User: What surface of protein-disulfide isomerase from Halarchaeum acidiphilum does this 85-residue minibinder cover?

Target: MTVTVFEDYACPHCAHYATEVMPRIVENYTKPGTVRYEHRDFPIPVSEEWSWAGANAARAVQDALDDAAFFEYTHTLFAHQDAYVDAGARGYDYLGTVAARRRAGSTRPT

Starting binder: DIEELPRKNNDRGLKIVVLQPLNDDKELIILANLKKGKAIIIILNKKTNKIKTRKAKISKDFDKFFKKIVNFMQKFGGGEIYIIQ

Backbone model:
Amino acid sequence: MTVTVFEDYACPHCAHYATEVMPRIVENYTKPGTVRYEHRDFPIPVSEEWSWAGANAARAVQDALDDAAFFEYTHTLFAHQDAYVDAGARGYDYLGTVAARRRAGSTRPT
Amino acid sequence: DIEELPRKNNDRGLKIVVLQPLNDDKELIILANLKKGKAIIIILNKKTNKIKTRKAKISKDFDKFFKKIVNFMQKFGGGEIYIIQ
């Protein structure tokens, strides 16, 4: 059984879901193995630039690391939308800084 | 600097689509709107392409609704659940 969620990284309702609803699905159904959880990028877009920038950044993290890093990164982004949505150069700085912290947490290769 | 959203709509506004095969011929489709506490229930006959639809009341409480749906779907071997904001 699969739960698939459609999200736009600039959408405020998606941020509310990610912080208020998703943790209960993961704890009660995904961790026990009842459902598989899938994320689908769904730029409506709420913000042409930032809906896509968020999606592209998160998939780059997934490709460089793994699915666990992807979900941690997406949760961080949805918890801090005002740090990147319509934030200009600071928005790209934020997306990159969060991504770099994921890689640094793995201490490799120095 | 500021919170992204007011918190007055906990779990409200979620739209949930359930696709559950019932047998070789029939599929159940549920279009649920938790904000309105309403759903459209559709039975599709895959051999004839005919549909039957019914409106239903559902719980606005996400946890109650989701538990009911998962328990039902497990009886039929599981299917797909889509969550849309």

Advisor: It covers the target's first strand and neighbouring helices. Binder G79, I81 and I83 form backbone hydrogen bonds along target T2, T4 and F6. The binder's second helix lies across target M1, V3, V21, I25 and Y29, with a salt bridge from binder D63 to target R24. All structures and outcomes here are computed predictions, untested by experiment.

User: What does E4Q/L14F/E80Y/I83V do?

Advisor: This mutant is predicted to bind far worse. The binder sits differently: position 14 leaves target Y17 and V21, while Y80 meets target H13, C14 and Y17. Binder V83 loses the isoleucine's packing against target V3, V5 and Y17, though no single substitution can be blamed.

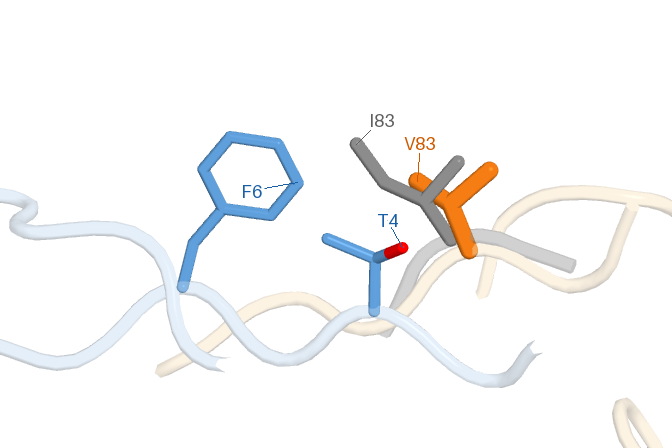
I83V near target T4 and F6, with the old binder overlaid on the new pose (old side chain gray, new orange, target blue). Here and below, any dashes link polar atoms that lie close in one sampled model; some don't hold up in repeat predictions, and the text doesn't count them.

User: And F62L/G78M/E80Q/I81Y?

Advisor: Predicted affinity is much lower, and no reliable arrangement emerges. In the parent sequence, F62 rests against target V21 and I25, and I81 against target V3. Resizing both side chains may spoil that fit.

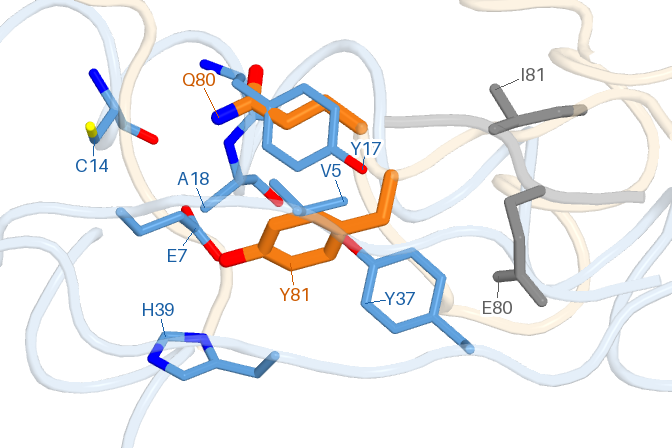
I81Y/E80Q overlaid on the earlier pose, near target V5, C14 and Y17.

User: What about E4Y/N9S/V70W/Q85Y?

Advisor: It is predicted to impair binding severely, leaving the binder's placement uncertain. Large rings might crowd target M1 and Y29, where binder V70 sits, or target H13, C14 and Y17, where binder Q85 sits.

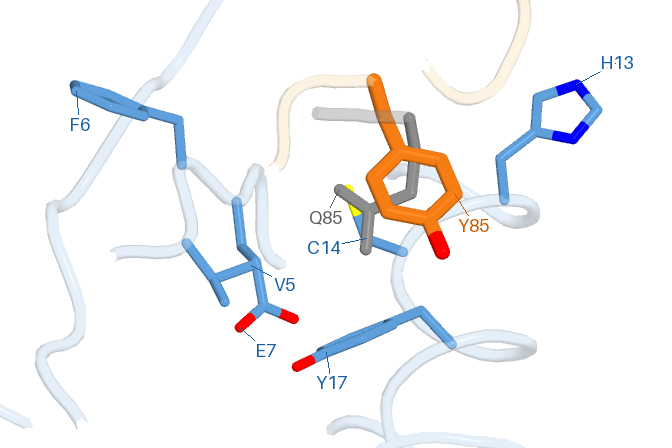
Q85Y near target H13, C14 and Y17.

User: How does D1W/L14K/I81F/Y82F fare?

Advisor: The modelled interaction gets weaker, so the starting binder remains the parent sequence. In a different pose, binder F81 pairs with target F6 instead of T2 and T4, and binder K14 has no lasting partner. New packing of binder W1 against target V26 and F71 apparently does not compensate.

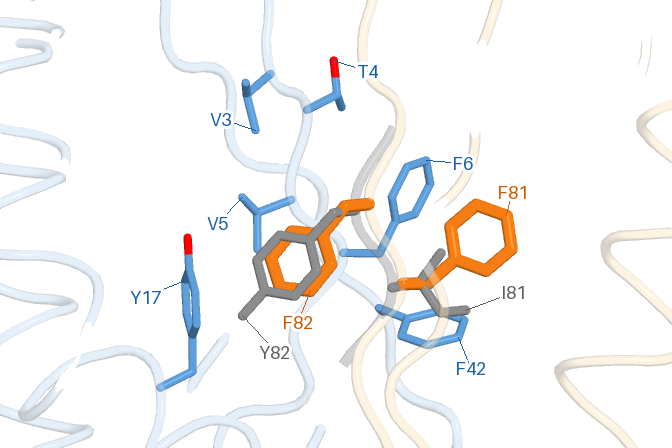
I81F/Y82F near target V5, F6, Y17 and F42, with the old binder overlaid on the new pose.

User: What happens with P6V/K38T?

Advisor: This mutant is predicted to bind better and becomes the parent sequence. The pose shifts and the binder's first helix engages: V6 meets target F6 and F42, binder I2 and E3 reach target F6, and E3 forms a salt bridge with target R40. Valine plausibly suits both a helix and this aromatic patch better than proline. Binder position 38 stays off the interface, but its effect is not isolated.

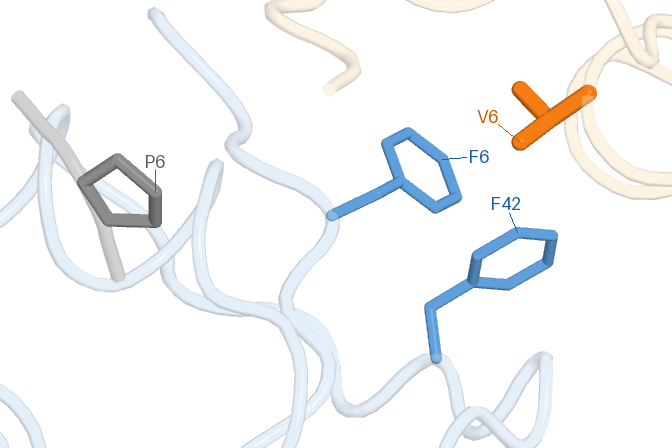
P6V near target F6 and F42, with the old binder overlaid on the new pose.

User: And R7K/Y82T?

Advisor: Predicted affinity is lower. Binder K7 only grazes target F42, which the arginine leans against. Binder T82 keeps target F6 but loses T4, and binder I2 loses target F6. The smaller side chains probably cover this patch less well.

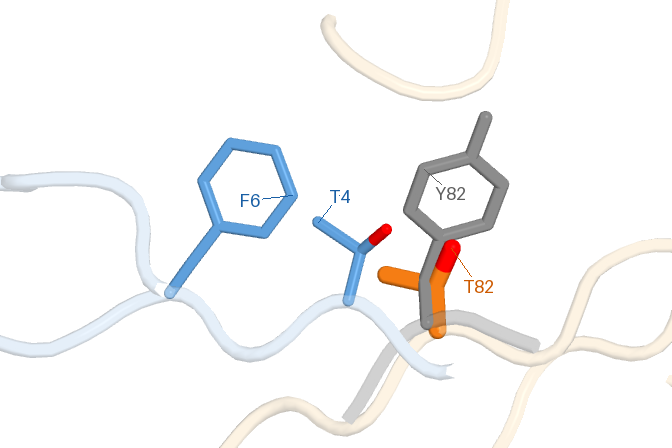
Y82T near target T4 and F6.

User: What does R7M/L14H/Q74Y/I83T do?

Advisor: It is predicted to bind far worse, without a dependable pose. One possible cause is that polar threonine poorly replaces binder I83 among hydrophobic target V3, V5 and Y17.

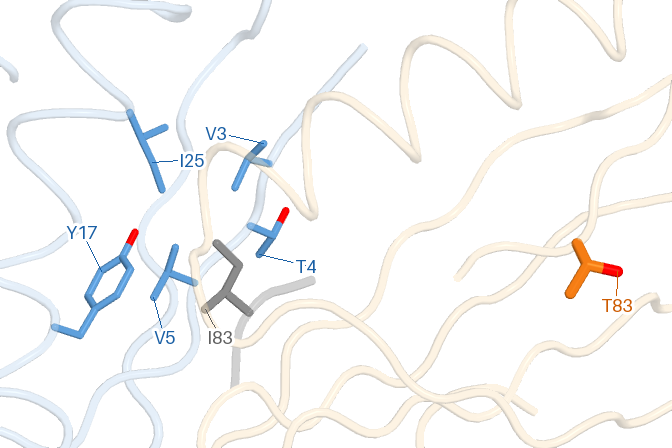
I83T overlaid on the earlier pose, near target V3, V5 and Y17.

User: How about E3L/F66R/K67R/E80P?

Advisor: The modelled interaction gets much weaker. The binder relocates, its position 3 losing the salt bridge to target R40 and its position 66 leaving target V3, I25 and Y29. Arginine probably suits that nonpolar patch poorly, and proline may distort the pairing strand.

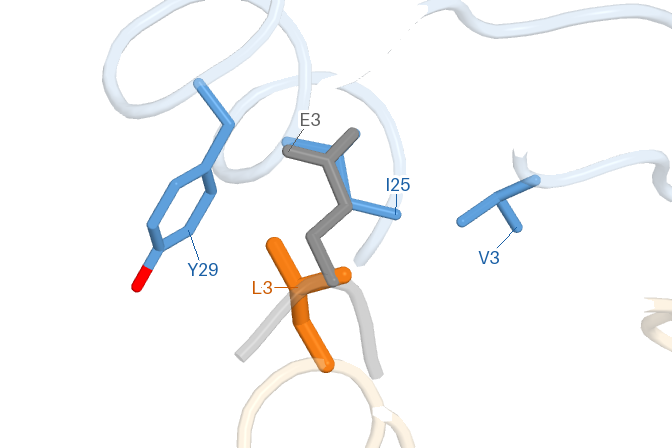
E3L near target V3, I25 and Y29, with the old binder overlaid on the new pose.

User: And D24K/L44K/N49G/T53S?

Advisor: This set is predicted to improve binding and is carried forward. None of these positions steadily touches the target before or after, and binder F66 loses target V3, so the contacts do not explain the gain.

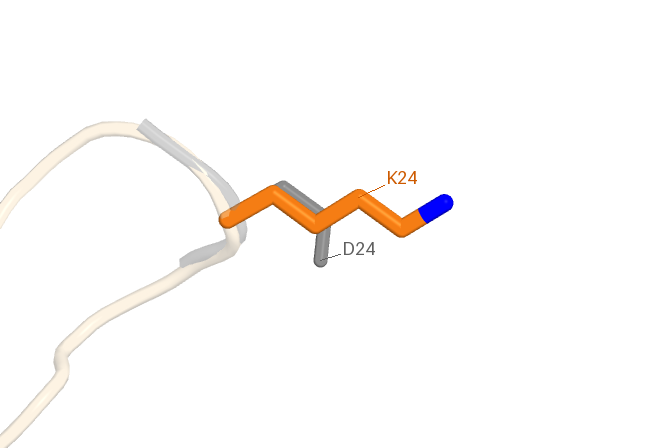
D24K, with no target residue close enough to draw.

User: What about D63E/Q85E?

Advisor: The mutant is predicted to bind worse. Binder E63 keeps the salt bridge to target R24, and E85 still lies against target H13, C14 and Y17. The contacts offer no clear cause, though extra length at 63 or charge at 85 might matter.

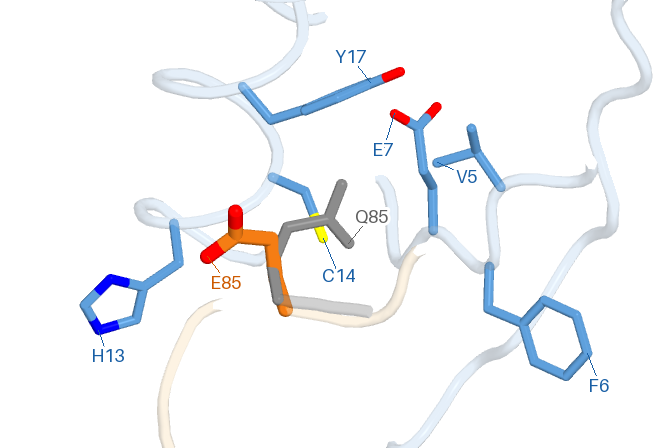
Q85E near target H13, C14 and Y17.

User: How does F62W/I81M compare?

Advisor: Its predicted affinity is lower. Binder M81 preserves the strand pairing and contact with target V3, but W62 holds only target V21, losing I25. Phenylalanine may fit that helix face better.

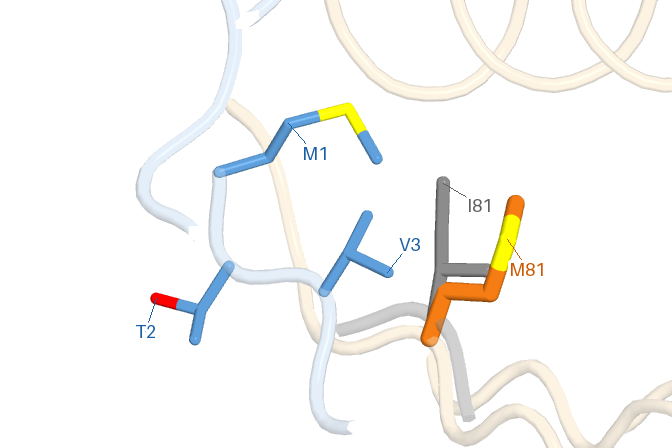
I81M near target M1, T2 and V3.

User: And V6I/K8R/K35S/K46L?

Advisor: The modelled interaction gets stronger, making this the parent sequence. Binder I6 retains target F6 and F42, perhaps filling the space more fully, and binder R7 gains a hydrogen bond to the backbone of target P43. The other substitutions make no stable contact but may still contribute.

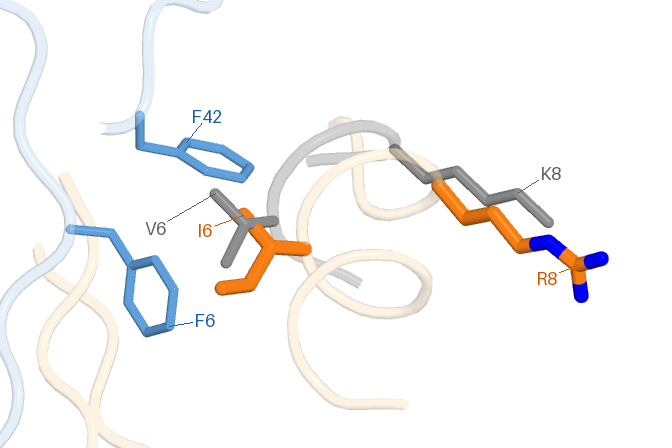
V6I/K8R with target F6 and F42.

User: What does E3R/R7K/D63K/Y82W do?

Advisor: It is predicted to impair binding greatly. The pose shifts and the salt bridges to target R40 and R24 vanish, plausibly because positive side chains replace their acidic partners. Binder K7 and W82 also lose hold of the target.

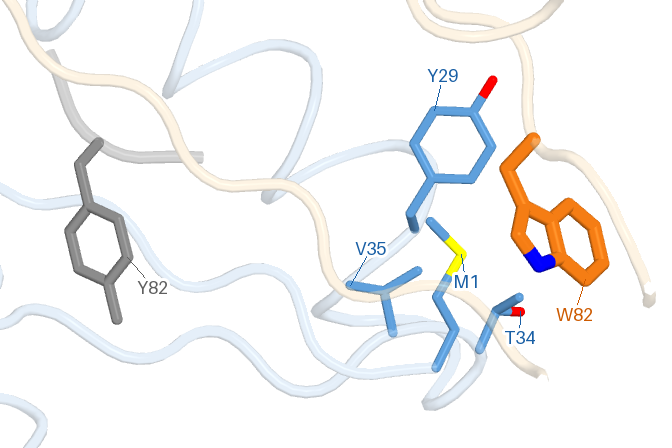
Y82W with target M1, Y29, T34 and V35, with the old binder overlaid on the new pose.

User: What about R7F/V70I?

Advisor: This mutant is predicted to bind worse. Binder F7 loses target F42, and its ring cannot supply arginine's hydrogen bond to target P43. Binder I70 keeps target Y29 but loses M1.

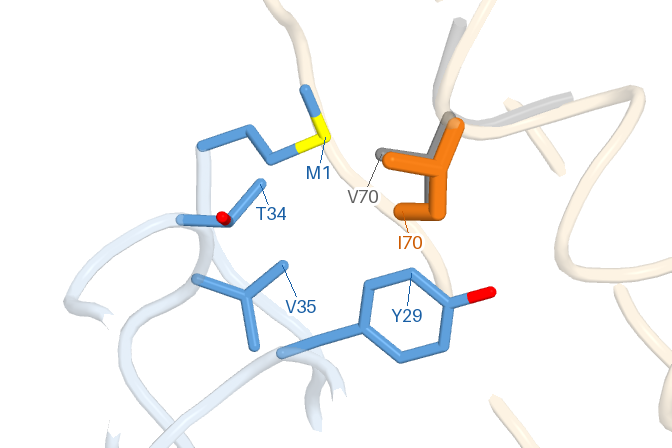
V70I near target M1 and Y29.

User: And F66H/K67Y/I81T/I84K?

Advisor: Predicted affinity is far lower, and the binder cannot be placed with confidence. More polar residues at binder 66 and 81 may undermine packing against target Y29 and V3, respectively.

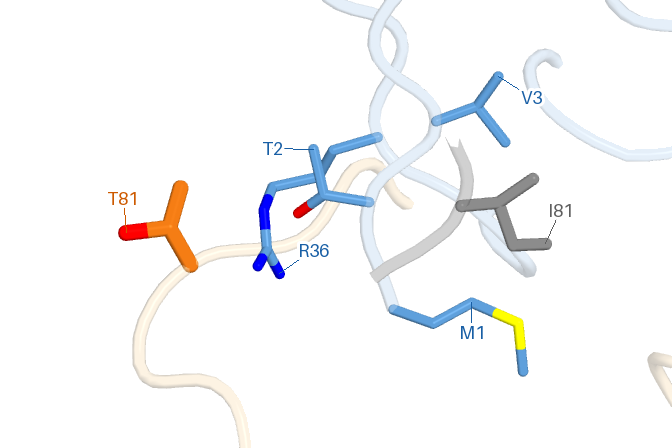
I81T overlaid on the earlier pose, near target M1, T2 and V3.

User: How does E3L/D63W/F66A/Y82T fare?

Advisor: The modelled interaction gets much weaker. Binder L3 and W63 still touch the target, but neither can form a salt bridge. Binder A66 scarcely reaches target Y29, T82 loses target T4, and binder I6 leaves target F6 and F42. New contacts from binder I84 and Q85 apparently cannot offset this.

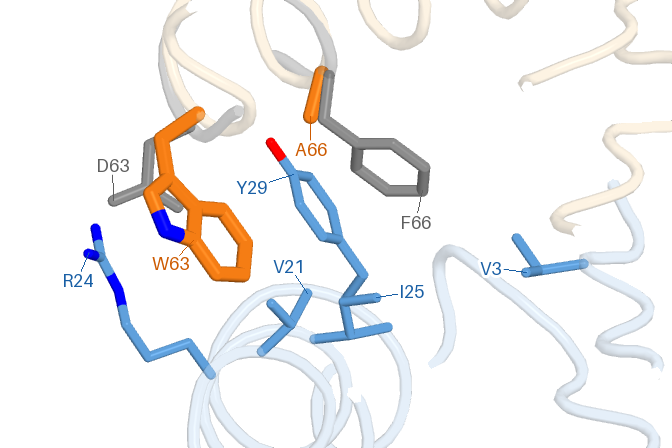
D63W/F66A near target V21, R24, I25 and Y29.

User: Which design is best overall, and what does this target want?

Advisor: The best carries P6I/K8R/D24K/K35S/K38T/L44K/K46L/N49G/T53S and is predicted to bind far better than the start, with a confidently modelled interface.

Final binder: DIEELIRRNNDRGLKIVVLQPLNKDKELIILANLSKGTAIIIIKNLKTGKIKSRKAKISKDFDKFFKKIVNFMQKFGGGEIYIIQ

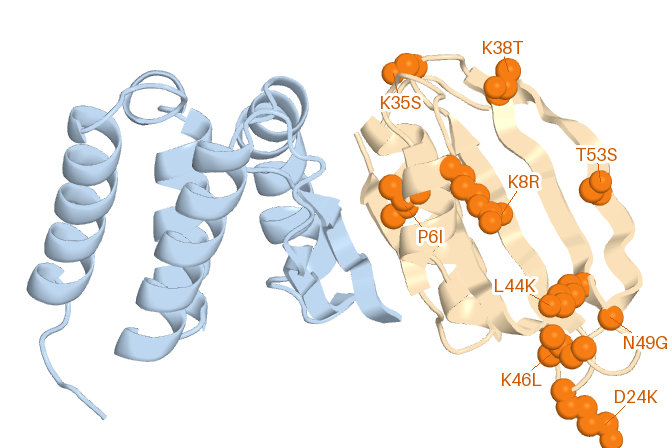
The final complex, with the target pale blue, the binder pale orange and side chains that differ from the start as orange spheres.

The predictions favor a binder strand paired with target T2, T4 and F6, carrying hydrophobic I81 and I83, aromatic Y82 and neutral Q85. On one side, binder F62, F66, V70 and M73 supply nonpolar cover for target V21, I25, Y29 and M1. On the other, aliphatic binder I2 and I6 cover the patch of target F6 and F42, while binder R7 bonds to target P43. Acidic binder E3 and D63 complement target R40 and R24.

Because the substitutions come in groups, these individual preferences are inferences. The predictions favor keeping both salt bridges and avoiding polar or smaller residues at the hydrophobic contacts, bulkier rings where side chains already fit, and proline in the pairing strand or at binder position 6.